Q: The target is a DUF7668 domain-containing protein from Bacillota, possibly just one domain of it: MTEKEAVEIAKPIVKQVVDALSKRRYQDICHYAKLYQISQQTLQETIEEYLTLNGLPYIDAFDVPCDLSSNDDYQQLDCVVYNDGSGFTLDYALTTDSNFNDLTLQMEFIWTEEDIIEARILDVHVL

The starting design is a 93-residue minibinder: SMKKRVYRGLARLFADKGVPDKELAQALKQFFRYVDEMSDGEARRELNKLKEMAKKKGYDVPDKVIRLAVATLKRGDKEALEELMALIRRLMQ

Where is the site?

A: It covers target strands bearing Asp78, Val80, Asp91, Glu108 and Asp123, plus loop residues including Tyr74, Tyr82, Asn83 and Leu127. Every structure and binding outcome here comes from computation, not experiment.

Q: What happens on changing the binder's aspartate 21 to histidine? This loop residue only grazes target Tyr82 and Asn83.

A: The candidate is expected to be a far weaker binder than its parent sequence. No reliable complex is predicted, and such faint original contacts don't explain why.

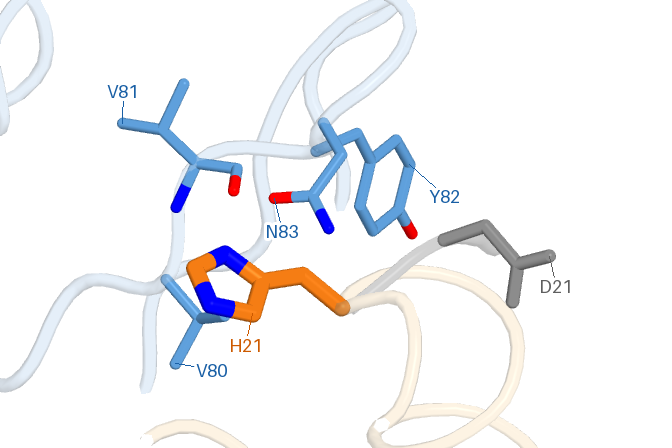
Aspartate 21 to histidine near target Tyr82 and Asn83, with the old side chain gray, the new orange and target residues blue. Throughout, dashed lines are the polar contacts of just the one model drawn; only those that persist from model to model count as bonds in the text.

Q: And arginine 33 to glutamine, in helix 2? The arginine forms a salt bridge with target Asp123 and rests against His125.

A: A far weaker binder is expected, with no dependable placement on the target. Neutral glutamine cannot form that salt bridge, which may be an anchor.

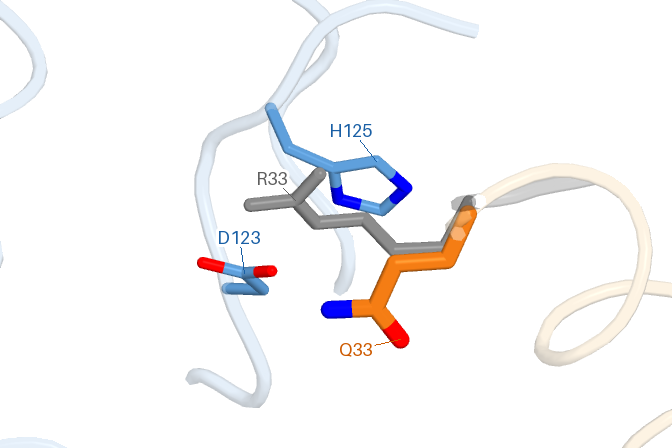
Arginine 33 to glutamine, with target Asp123 and His125.

Q: What about lysine 22 to tyrosine? This helix 2 lysine touches target Tyr82 and pairs with Glu108, near the like-charged Arg120.

A: This is expected to be a weaker binder. Tyrosine lies against target Tyr82 and Glu108, perhaps without making up for the lost charge pair in this sequence.

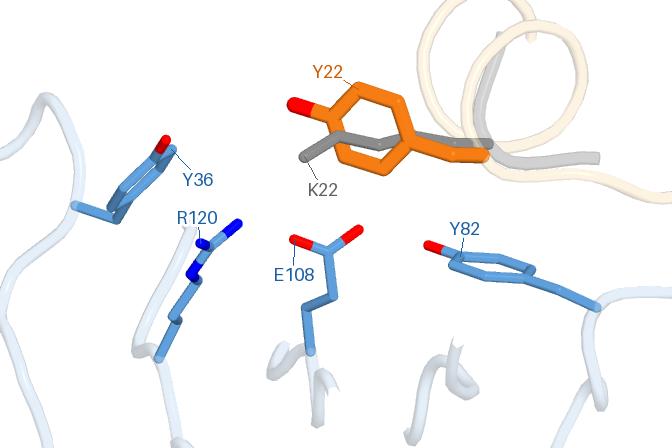
Lysine 22 to tyrosine, with target Tyr82, Glu108 and Arg120.

Q: In helix 1, how does lysine 4 to methionine fare? The lysine just brushes target Ala93.

A: Predicted binding is about the same, although methionine reaches target Tyr74 and Leu127. The start remains the parent sequence.

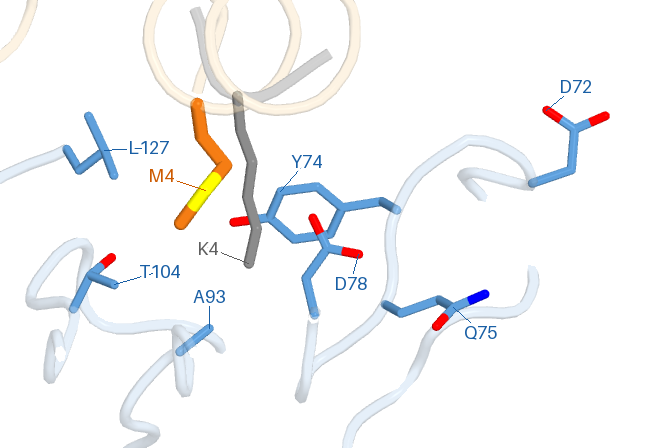
Lysine 4 to methionine, with target Tyr74, Ala93 and Leu127.

Q: And arginine 8 to histidine, a turn along? The arginine contacts target Gln75 and forms a salt bridge with Asp78.

A: Expect a comparable binder. Histidine hydrogen-bonds to target Asp78 and touches Tyr74 and Asp91, while binder Arg5 pairs with target Asp72. These gains may offset the lost bridge.

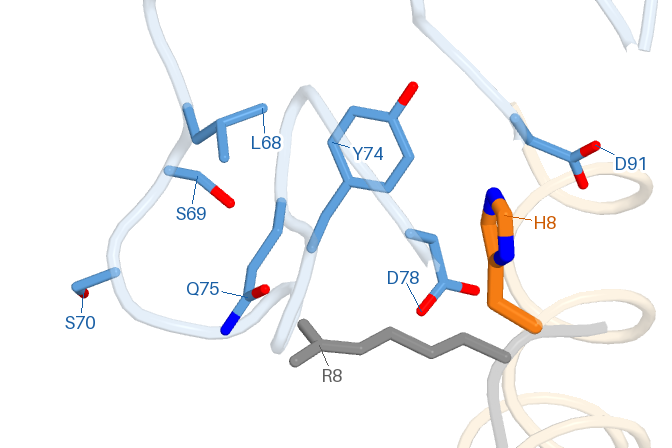
Arginine 8 to histidine, with target Tyr74, Asp78 and Asp91.

Q: What of lysine 29 to arginine, in helix 2? The lysine lies against target Thr89 and pairs with Asp91.

A: This candidate is expected to be a stronger binder and becomes the parent sequence. Arginine settles against target Gln106 and Leu122 instead, so its longer reach and flat tip probably suit that patch.

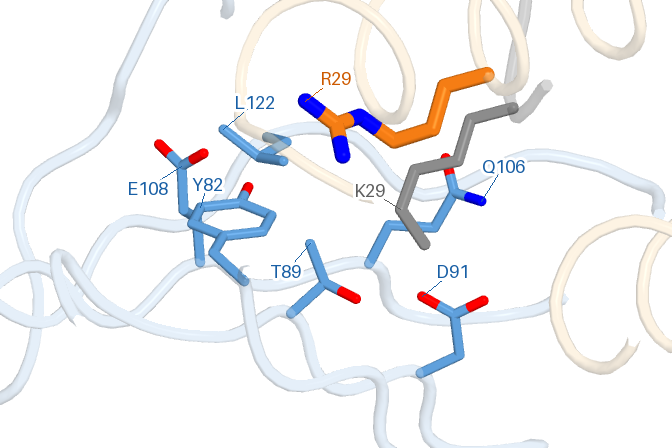
Lysine 29 to arginine, with target Thr89, Asp91, Gln106 and Leu122.

Q: How about proline 20 to leucine? This loop proline touches target Val80 and shares a backbone hydrogen bond with Asn83.

A: A stronger binder is expected, and the mutation is kept. Leucine covers target Val80 and Tyr82, with further backbone bonding to Asn83. Binder Ala15 replaces Gly18 as a partner of target Asn83, and binder Arg12 pairs with target Asp78. Broader hydrophobic contact and a resettled loop may both help.

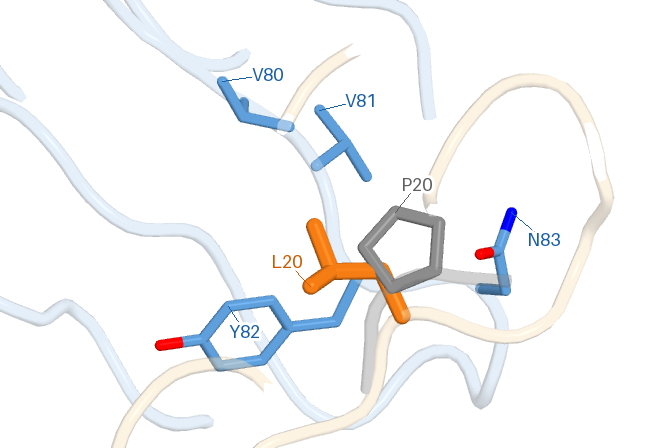
Proline 20 to leucine, with target Val80, Tyr82 and Asn83.

Q: And arginine 8 to phenylalanine? The arginine now bonds to the backbone of target Gln75 and still pairs with Asp78.

A: It is expected to bind about as well, so the parent sequence stands. The ring spreads over target Tyr74, Asp78, Val80 and Asp91, apparently an even trade of polar bonds for packing.

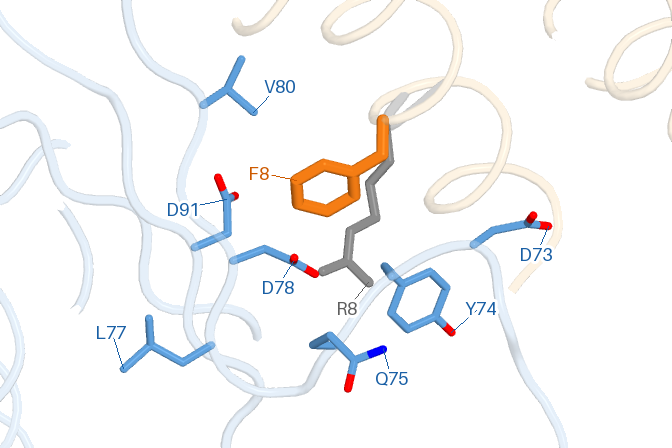
Arginine 8 to phenylalanine, with target Tyr74, Asp78, Val80 and Asp91.

Q: What does phenylalanine 32 to tryptophan do? This helix 2 ring hardly reaches target Leu127 in the current parent sequence.

A: The expectation is a weaker binder. Tryptophan makes fuller contact with target Leu127, so the contacts don't account for the loss. Its bulk may be hard to accommodate.

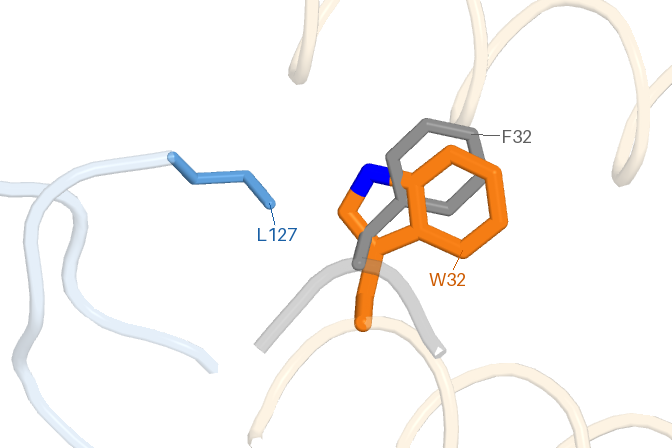
Phenylalanine 32 to tryptophan, with target Leu127.

Q: And alanine 25 to leucine, on the same helix? The alanine sits against target Tyr82.

A: Predicted binding hardly moves, and alanine stays. Leucine adds contact with target Thr89, but binder Arg29 loses bonds it has by now formed with target Tyr82 and Glu108, gaining one to Gln106. The changes may cancel.

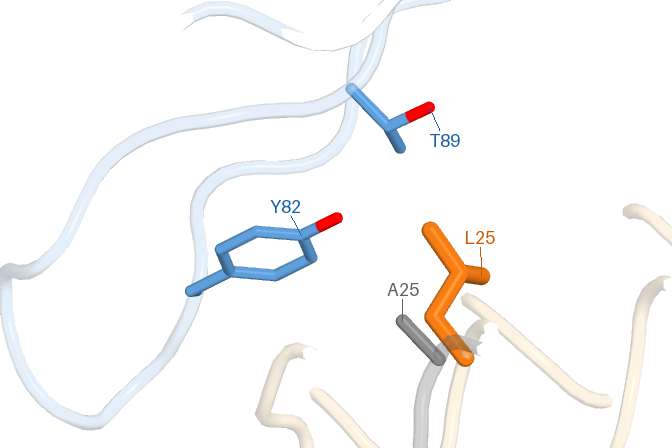
Alanine 25 to leucine, with target Tyr82 and Thr89.

Q: What about arginine 12 to valine, in helix 1? The arginine bridges to target Glu3 and Asp78 and touches Val80.

A: A similar binder is expected, leaving the parent sequence unchanged. Valine makes no lasting target contact, which suggests those salt bridges add little, as is common for charges exposed to water.

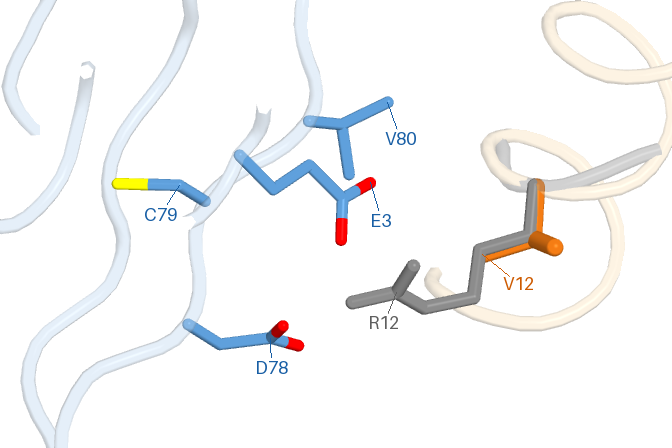
Arginine 12 to valine, with target Glu3, Asp78 and Val80.

Q: And lysine 22 to proline? Here the lysine lies against target Tyr82, Glu108 and Ile110, still near Arg120.

A: This is expected to be a stronger binder, and it becomes the parent sequence. Proline touches only target Tyr82, while binder Arg8 gains a bond to the backbone of target Asp73. Proline may steady the helix and relieve charge repulsion, though the earlier tyrosine suggests that removing the charge is not enough.

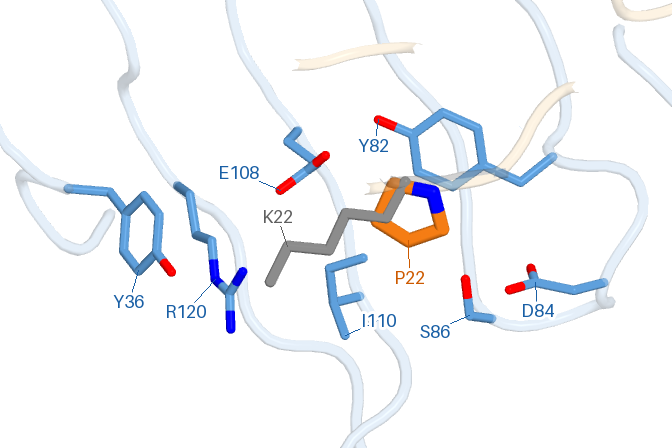
Lysine 22 to proline, with target Tyr82, Glu108, Ile110 and Arg120.

Q: How does leucine 20 to threonine fare? The leucine covers target Val80 and Tyr82, its backbone bonded to Asn83.

A: Expect a weaker binder, so leucine stays. Threonine keeps the backbone bonds and target Tyr82, but both it and binder Arg12 lose touch with target Val80. Covering that valine probably matters.

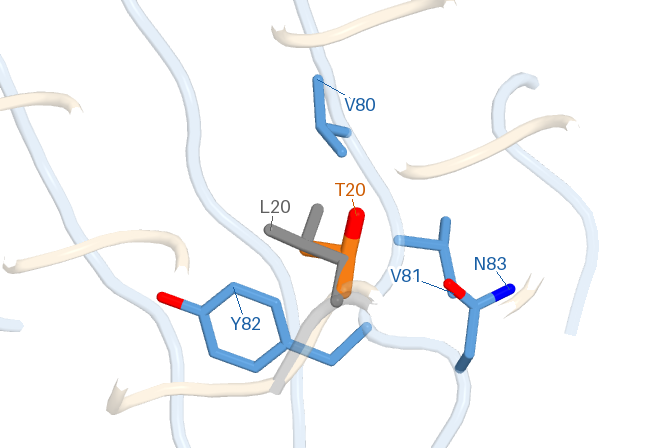
Leucine 20 to threonine, with target Val80, Tyr82 and Asn83.

Q: What of arginine 8 to leucine? The arginine pairs with target Asp78 and bonds to the backbone of Asp73.

A: The candidate is expected to be a stronger binder and is carried forward. Leucine nestles against target Tyr74 and Asp78, and binder Ser1 and Arg5 also engage that tyrosine. Histidine and phenylalanine reach it without benefit, so leucine's shape, or the changed parent sequence, may make the difference.

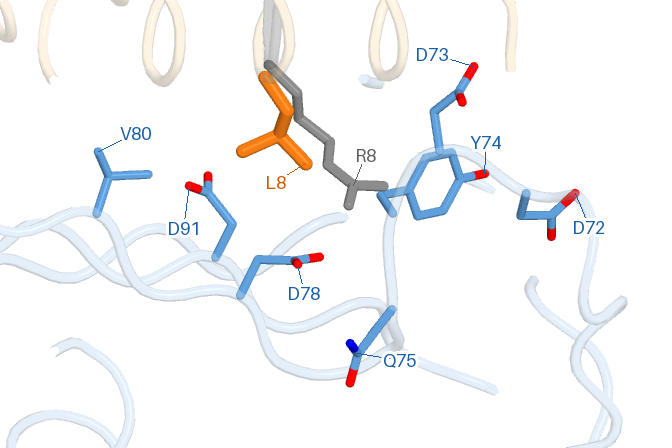
Arginine 8 to leucine, with target Asp73, Tyr74 and Asp78.

Q: And lysine 4 to methionine in this parent sequence? The lysine now touches target Tyr74 and Leu127 and hydrogen-bonds to Thr104.

A: No real change in binding is expected, and lysine stays. Methionine keeps the same neighbours without the hydrogen bond, suggesting that the bond is dispensable.

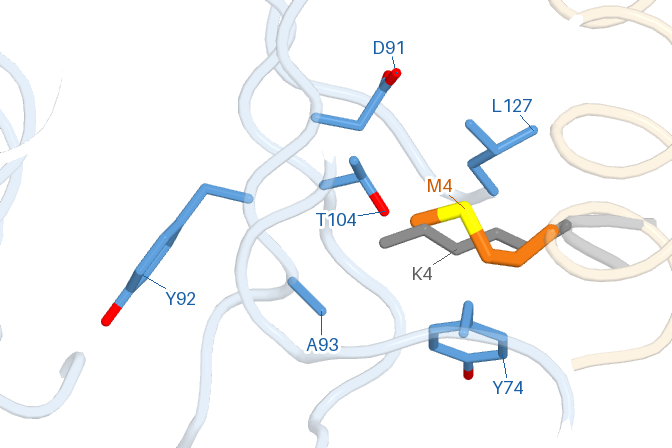
Lysine 4 to methionine, with target Tyr74, Thr104 and Leu127.

Q: What about proline 22 to tyrosine? The proline contacts target Tyr82.

A: An equally good binder is expected, so proline remains. Tyrosine lies against target Tyr82, Glu108 and Ile110 and hydrogen-bonds to Asp84 and Arg120, while binder Tyr7 loses contact with target Asp91. Tyrosine trails lysine earlier yet matches proline here, so its value seems to depend on the surrounding sequence.

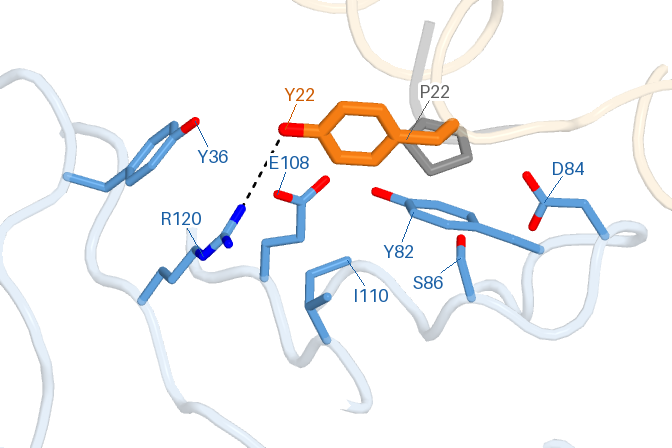
Proline 22 to tyrosine, with target Tyr82, Asp84, Glu108, Ile110 and Arg120.

Q: Which candidate is best overall?

A: The one combining lysine 29 to arginine, proline 20 to leucine, lysine 22 to proline and arginine 8 to leucine. It is expected to be a far stronger binder than the start: SMKKRVYLGLARLFADKGVLDPELAQALRQFFRYVDEMSDGEARRELNKLKEMAKKKGYDVPDKVIRLAVATLKRGDKEALEELMALIRRLMQ

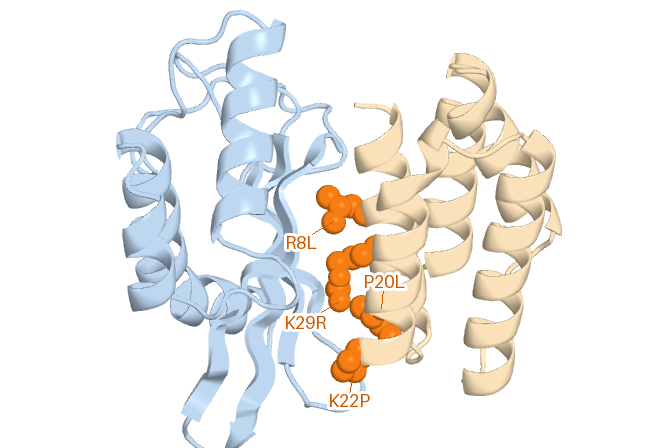
The final complex, with the target pale blue, the binder pale orange and side chains that differ from the start as orange spheres.

Q: What does this target want from a binder?

A: The predictions favor arginine at binder position 33, paired with target Asp123, and at 29, reaching target Gln106, Glu108 and Leu122. They favor leucine at 8, against target Tyr74, and at 20, over target Val80 and Tyr82, with the loop backbone bonded to target Asn83. In that setting, proline or tyrosine suits position 22. Binder positions 4, 12 and 25 tolerate the mutations tried. The predictions argue against threonine at 20, tryptophan at 32 and, above all, histidine for Asp21 or glutamine for Arg33.